Side-chain swaps in a nanobody modelled against an acylphosphatase

The target was an acylphosphatase from an unclassified Elusimicrobiota bacterium, possibly one domain of the full protein, and the binder was a 121-residue nanobody.

Target sequence: MRMHMLIKGKVQGVGYRFFTVQAANKMGLKGWVQNLPDGDVEAEVQGTEELISSFVNHLKKGHAWARVDSMQTEPLPEKSGESDFEIRG

Starting nanobody: QVQLVESGGGLVQAGGSLRLSCAASGRTSSILIMGWFRQAPGKEREFVAVVLVSSGDTDYAHSVKGRFTISRDNAKNTVYLQMNSLKPEDTAVYYCAVWPSRGLPWGFYYWGQGTQVTVSS

Backbone model:
């Protein structure tokens, strides 16, 4: 399963992308995370539905220095060939 | 497993510079992220800067971007914070933190004891 995520709130300049990488690595998930020019964070994540659900919950609740105001998720076609979870920008 | 020793704090005049160091020892092969946080009197601890060990990617708090630079010495497992154009509002205890590649969630697993930075006006 692959998921697109758009994360709004106080999520830039607080280490949130690095928190995202740690959570993905802990769960063995693939994909990427990046800052958007408007202050939002965007990600794509791939793994089992159960692990993605855990990942989303961690990103909402697990980072004390950020405030997540909303998180939009949409399913995507799976990709092959990803070996890790990266920071893109 | 990981011990952190900070150094380089002190008293400096506004506009001046300081360089903080944090040396990591112990089981350092699993370190994913190294970074700096700070806590001013009466305030919550706040994010300052981080570096991703594998890629060298960095991020900064908006209040320090352009003035502070985080860097890492790969050979010594040491992270630095170069602080330029210091302001009185930068006065705080600065904490080094490391986040391992496995096991624990975000929030930096290991903390140093902190080093005081005081910026006089």
């Amino acid at each position: 399963m692959r998921m697109h995520m758009l994360i709004k709130g106080k999520v830039q300049g607080v280490g949130y992308r690095f928190f995202t990488v740690q959570a993905a690595n802990k769960m063995g998930l693939k994909g990427w995370v990046q800052n958007l020019p408007d202050g939002d964070v965007e990600a794509e994540v791939q793994g089992t539905e159960e692990l993605i659900s855990s990942f989303v919950n961690h990103l909402k609740k697990g980072h004390a220095w950020a405030r997540v105001d909303s998180m939009q998720t949409e399913p995507l076609p799976e990709k092959s060939g990803e070996s890790d979870f990266e920071i893109r920008g | 497993q990981v011990q952190l020793v900070e150094s380089g704090g002190g008293l400096v005049q506004a506009g001046g510079s300081l360089r903080l160091s944090c040396a990591a020892s112990g089981r350092t092969s699993s370190i994913l992220i190294m970074g700096w946080f700070r806590q001013a009197p009466g305030k919550e601890r706040e994010f300052v800067a981080v570096v991703l060990v594998s890629s060298g990617d960095t991020d900064y708090a908006h209040s320090v971007k352009g003035r502070f630079t985080i860097s890492r010495d790969n050979a010594k497992n040491t992270v630095y914070l170069q602080m330029n154009s210091l302001k009185p509002e930068d006065t705080a205890v600065y904490y080094c933190a490391v986040w391992p590649s496995r096991g624990l969630p975000w929030g930096f697993y290991y903390w140093g004891q902190g080093t005081q930075v005081t910026v006089s006006s």

The site comprised helical residues R17, F18, F19, V21, Q22, N25, K26, M27, H58 and G62, loop residues Q12 to G15, H63 and W65, and strand residue I87. Both chains are numbered sequentially, without an antibody scheme. All structures and binding effects described here were computed, not observed. Each trial made swaps in the parent sequence, meaning the best design up to that point, and was compared with it.

Trial 1 paired S101T+P105R in CDR3, and the predicted result was a loss of binding. S101 had made no steady contact, and P105 had only grazed target K26. The variant could not be placed reliably, so any repulsion between arginine and that lysine remained conjecture. The parent sequence was kept.

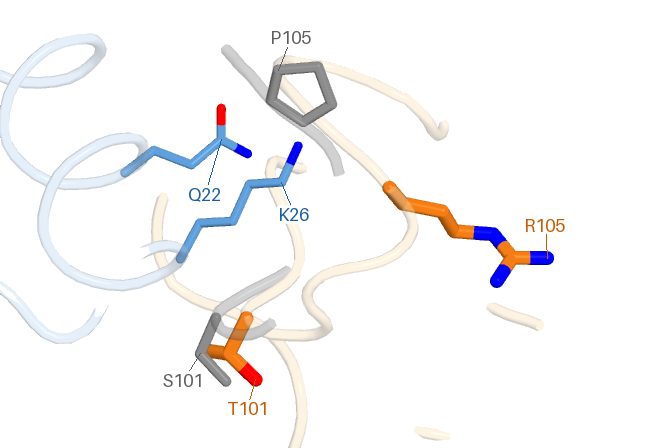
S101T+P105R laid onto the earlier pose near target Q22 and K26, with old side chains gray, new ones orange and target residues blue. Here and below, any dashes link polar atoms that lie close in one sampled model; the text counts only contacts that most of the models share.

In trial 2, the V50H+G107S variant was predicted to bind worse and was dropped. V50 in CDR2 had rested against target F18, while G107 in CDR3 had brushed target Q22. No dependable pose emerged, although a larger, polar histidine may have suited the phenyl ring less well than valine.

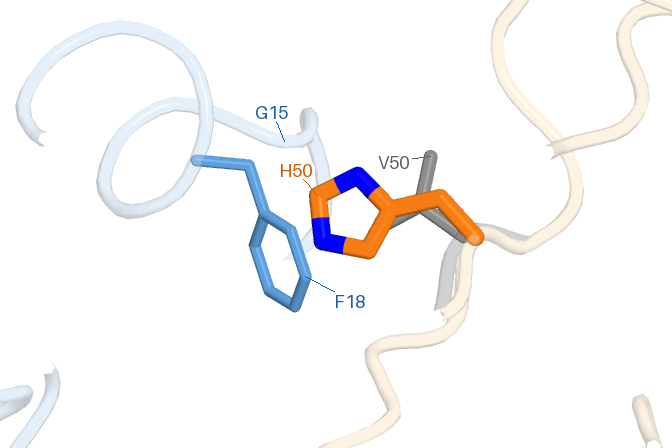
V50H laid onto the earlier pose beside target G15 and F18.

With T58V+L104I, in trial 3, modelled binding improved. Binder position 58 in CDR2 stayed at the fringe of target R17 and F18. Position 104 in CDR3 went from grazing target K26 to hydrogen bonding with it through the binder backbone, and binder L52 gained contact with target V21. These changes suggested a small resettling of the loops. Both swaps were carried forward.

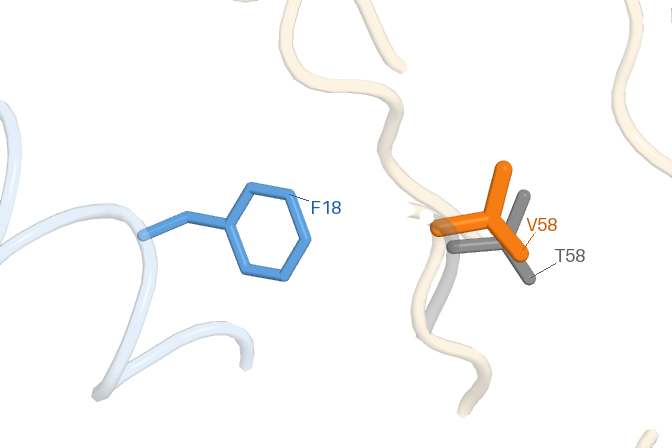
T58V beside target F18.

Trial 4 introduced W99S+G103D+W106F+G107W in CDR3, and the predicted result was an improvement. W99 had lain against target F18, F19, Q22 and H63, whereas serine hydrogen bonded to Q22. The new W107, replacing a marginal glycine, covered target G15, F18, F19, Q22, H63 and W65. F106 gave up the old tryptophan's contacts with target A23, K26, M27 and H58. The backbones of binder 106 and 107 now bonded to Q22, that of P100 no longer did, and position 103 remained without steady contact. The smaller serine plausibly made room for a tryptophan that reached more of the aromatic patch, though no swap was isolated. All four were carried forward.

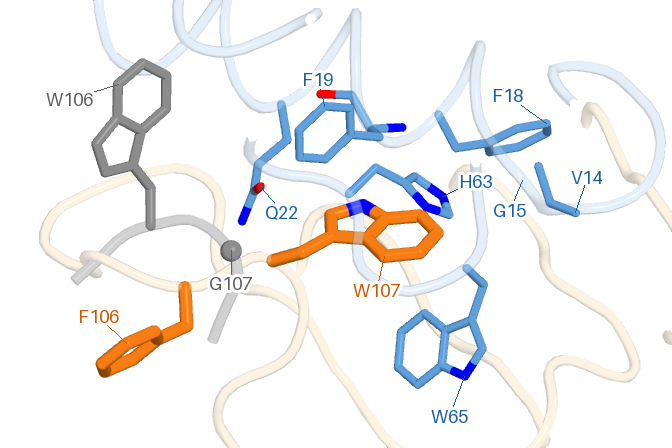
G107W and W106F among target V14, G15, F18, F19, Q22, H63 and W65.

In trial 5, the P100N+I104S variant was predicted to bind better and became the parent sequence. Binder position 100 still only skimmed target Q22, and serine kept isoleucine's backbone hydrogen bond to target K26. The contacts did not explain the gain.

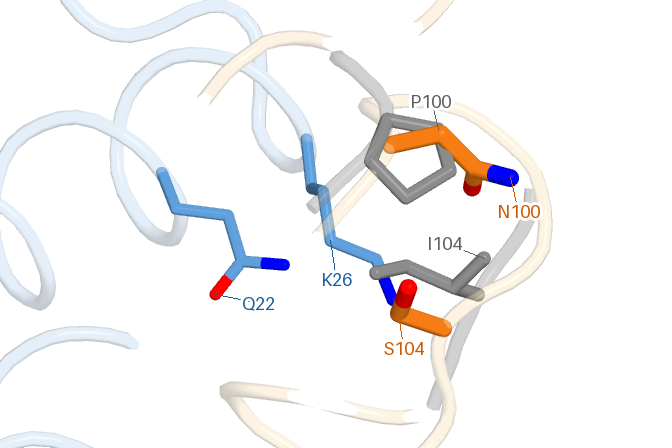
I104S and P100N near target Q22 and K26.

With V58T+S99Y+N100L+W107D, in trial 6, predicted binding weakened sharply, and the variant was discarded without a credible pose. V58 and N100 had been peripheral, but S99 had bonded to target Q22 and W107 had spanned the aromatic patch. A bulky tyrosine may have crowded the loop, and a small, charged aspartate seemed a poor substitute for tryptophan's broad ring.

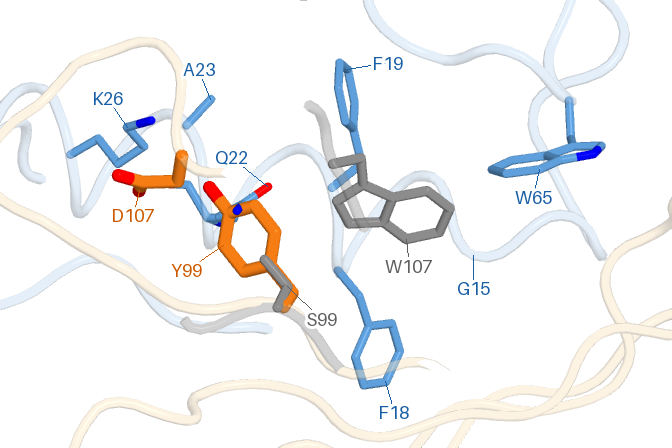
W107D and S99Y laid onto the earlier pose near target G15, F18, F19, Q22, A23, K26 and W65.

Trial 7 combined L32I+S99Y+S104N+P105D, and the predicted result was a large loss. In the parent sequence, which was retained, L32 of CDR1 and S99 had engaged target Q22, the S104 backbone had bonded to target K26, and P105 had brushed K26. The variant's placement was uncertain. S99Y recurred from trial 6, again suggesting crowding, but it was never tested alone.

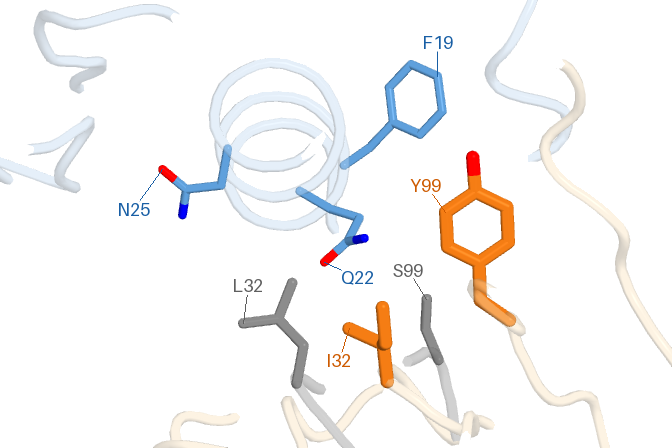
L32I and S99Y near target F19, Q22 and N25.

In trial 8, the N100H+S104P variant was predicted to bind far worse and was set aside. Histidine lost asparagine's faint contact with target Q22. Proline, which lacks a backbone NH and restricts the chain, only grazed Q22, and the bond to target K26 disappeared. Binder P105 gained target Q22 and A23, and F106 gained F19, but W107 lost G15 and F18, and L52 lost V21. A reshaped CDR3 had apparently drawn the tryptophan off part of its patch.

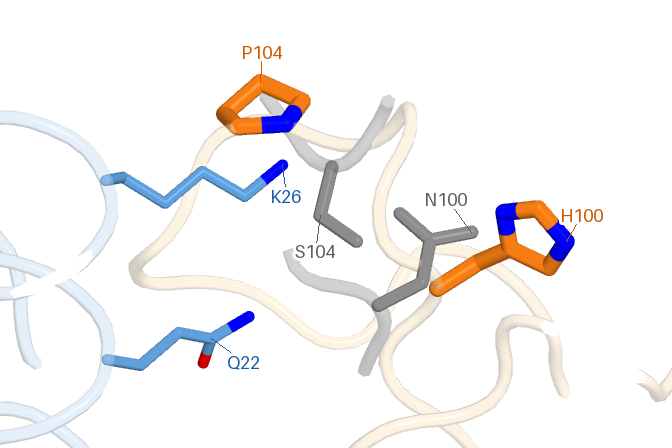
S104P and N100H near target Q22 and K26.

With L52V+V58N in CDR2, in trial 9, predicted binding fell steeply, leaving the parent sequence in place. L52 had bridged target F18 and V21, while V58 had lain at the edge of target R17 and F18. Valine may have been too short to make that bridge, but no trustworthy pose was available to show it.

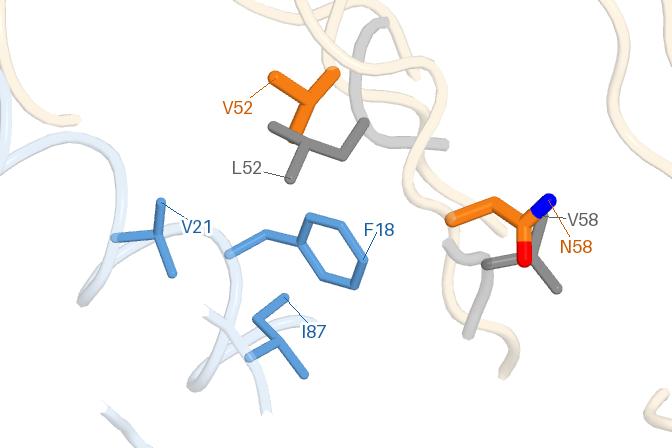
L52V and V58N near target F18, V21 and I87.

Trial 10 made V51A+N100G, and the predicted result was essentially no change. Binder position 51 in CDR2 remained marginal to target F18. Glycine at 100 formed a backbone hydrogen bond to target Q22, where asparagine had made only light contact, while binder S104 lost its bond to target K26. The two effects may have cancelled, and neither swap was kept.

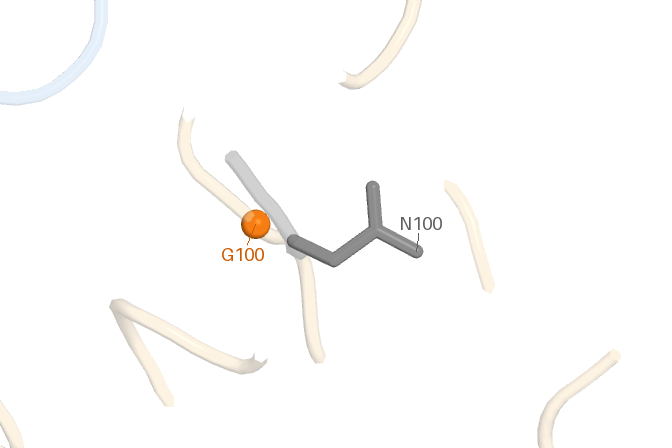
N100G, with no target residue close enough to be drawn.

In trial 11, the L32V+S104T variant was predicted to bind worse and was not adopted. Threonine preserved the backbone bond to target K26, but the shorter valine kept little of leucine's contact with target Q22, and binder L52 lost target V21. Reduced packing was a plausible cause.

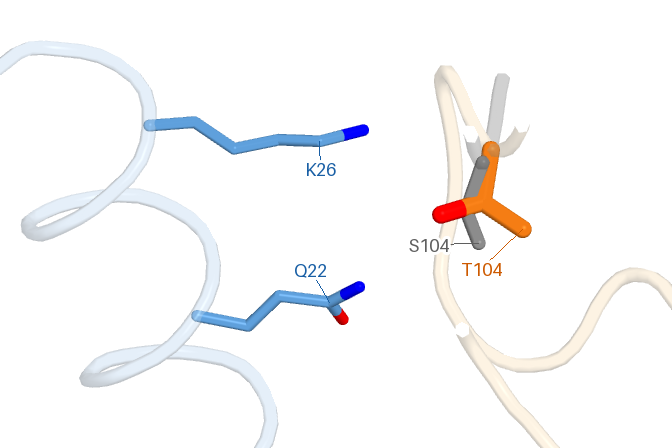
S104T near target Q22 and K26.

With S101V+L104 restored by S104L, in trial 12, predicted binding improved greatly. S101 had only brushed target K26, whereas valine nestled against N25 and K26. Leucine exchanged serine's backbone bond to K26 for packing against target Q22, K26 and H58, and the backbone of binder F106 regained a bond to Q22. Both nonpolar side chains probably benefited from covering the hydrocarbon parts of these polar residues. Leucine at 104 had made little contact in the starting design, so its value appeared to depend on the surrounding loop. This variant became the parent sequence.

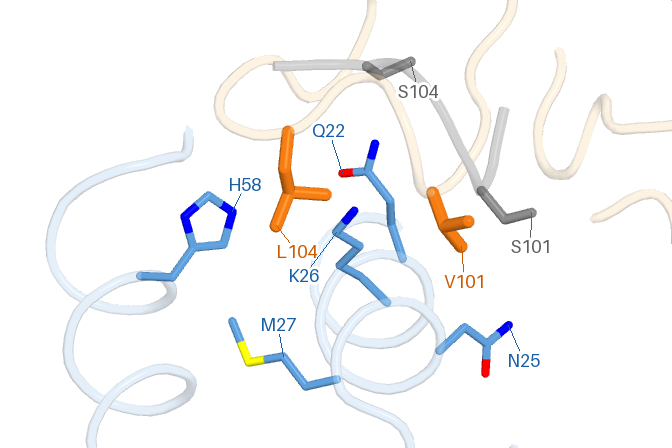
S104L and S101V near target Q22, N25, K26, M27 and H58, with the old binder laid onto the new pose.

Trial 13 applied V101A+D103L+L104F+F106G, and the predicted result was a large loss. Alanine only skimmed the target N25 and K26 that valine had covered. Phenylalanine at 104 traded leucine's packing for a faint touch on K26, glycine at 106 lost the backbone bond to target Q22, and position 103 lost its slight Q22 contact. CDR3 seemed to have loosened from the helix, and the variant was dropped.

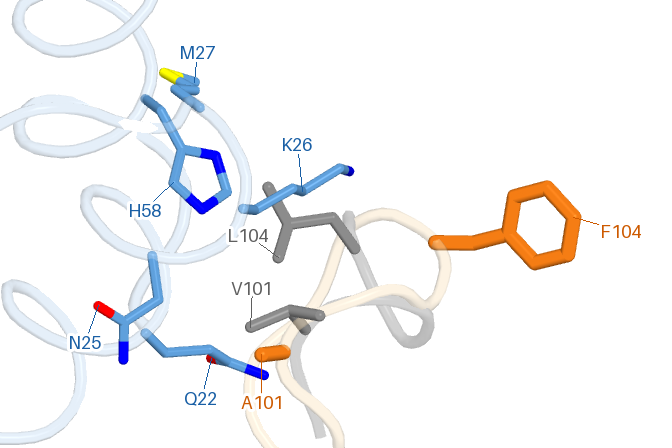
L104F and V101A near target Q22, N25, K26, M27 and H58.

In trial 14, the L104T+W107D variant was predicted to bind far worse and was discarded. Threonine retained only traces of leucine's contact with target K26 and H58, and binder V101 lost target N25. Aspartate made no steady contact, forfeiting tryptophan's coverage of the aromatic patch and its backbone bond to target Q22. Both positions appeared to need more nonpolar bulk for this packing.

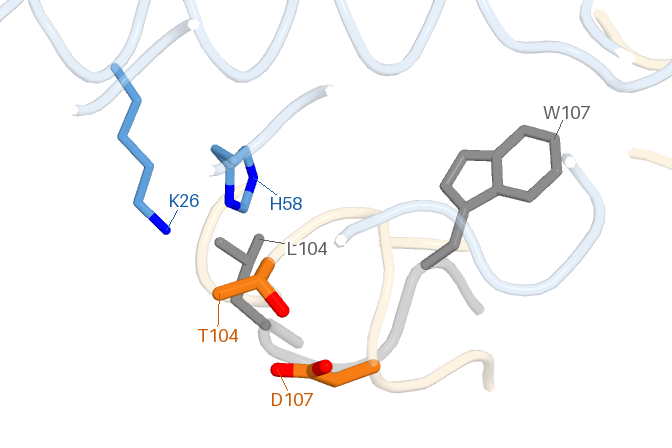
W107D and L104T near target K26 and H58, with the old binder laid onto the new pose.

With D57E+V58I in CDR2, in trial 15, predicted binding weakened markedly, and the parent sequence stood. Glutamate lay against target F18 and I87 as aspartate had, and isoleucine stayed peripheral to target R17 and F18. Each side chain grew by one carbon, but the unchanged contacts left the loss unexplained.

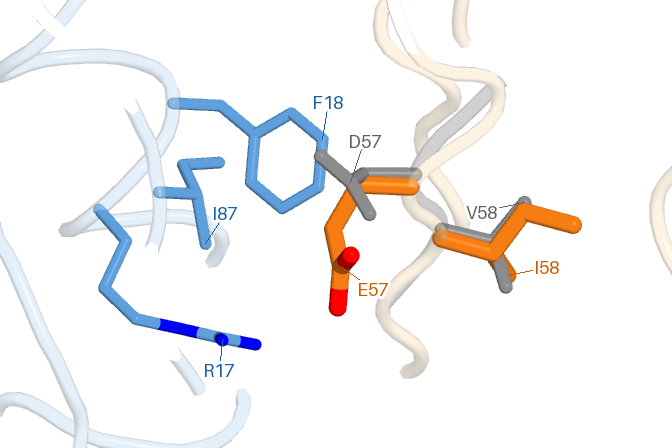
D57E and V58I near target R17, F18 and I87.

Trial 16 paired L52F+D103N, and the predicted result was a large loss. L52 had fitted against target F18 and V21, while D103 had only grazed target Q22. The variant had no reliable pose and was dropped. Together with trial 9, this hinted that leucine's size and shape suited position 52, although both trials carried a second swap.

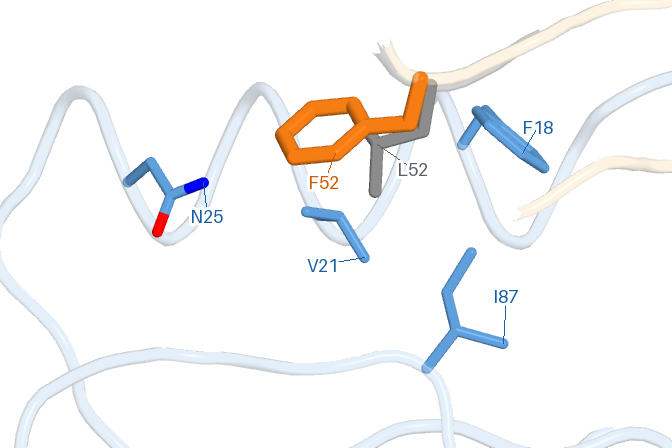
L52F near target F18, V21, N25 and I87.

The best design was that of trial 12, which differed from the start by T58V+W99S+P100N+S101V+G103D+W106F+G107W. It was predicted to bind far better than the starting nanobody, with a confidently modelled interface.

Final nanobody: QVQLVESGGGLVQAGGSLRLSCAASGRTSSILIMGWFRQAPGKEREFVAVVLVSSGDVDYAHSVKGRFTISRDNAKNTVYLQMNSLKPEDTAVYYCAVSNVRDLPFWFYYWGQGTQVTVSS

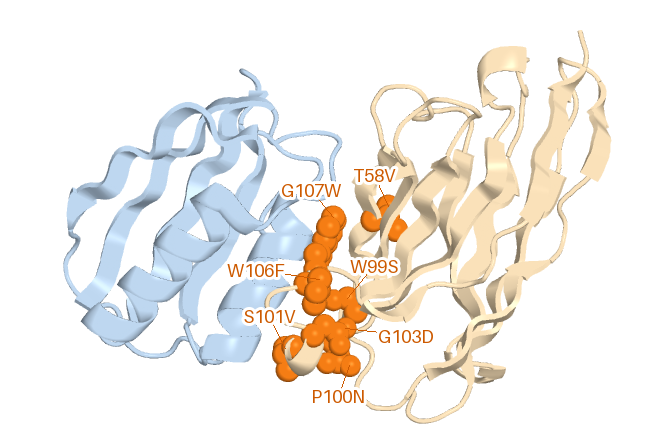
The final complex, with the target pale blue, the binder pale orange and side chains that differ from the start as orange spheres.

Overall, the predictions favored nonpolar cover for the target's aromatic patch and hydrogen bonds around its Q22. Binder W107 spanned target G15, F18, F19, H63 and W65, while I33, V50, L52 and D57 surrounded F18. Target Q22 was met by binder L32, a small polar S99 and the backbones of 100, 106 and 107. Medium aliphatic side chains, V101 and L104, suited target N25, K26 and H58. Other contacts came from positions that were never varied: binder D59 formed a salt bridge with target R17, framework F47 and H62 covered the Q12 to G15 loop, and F37, R45 and W111 met W65.

The predictions disfavored variants with aspartate at binder 107, tyrosine at 99, histidine at 50, proline or phenylalanine at 104, a shorter side chain at 32, a resized one at 52, or longer ones at 57 and 58. Because swaps were always made in combination, these cautions applied more firmly to the combinations than to any single residue.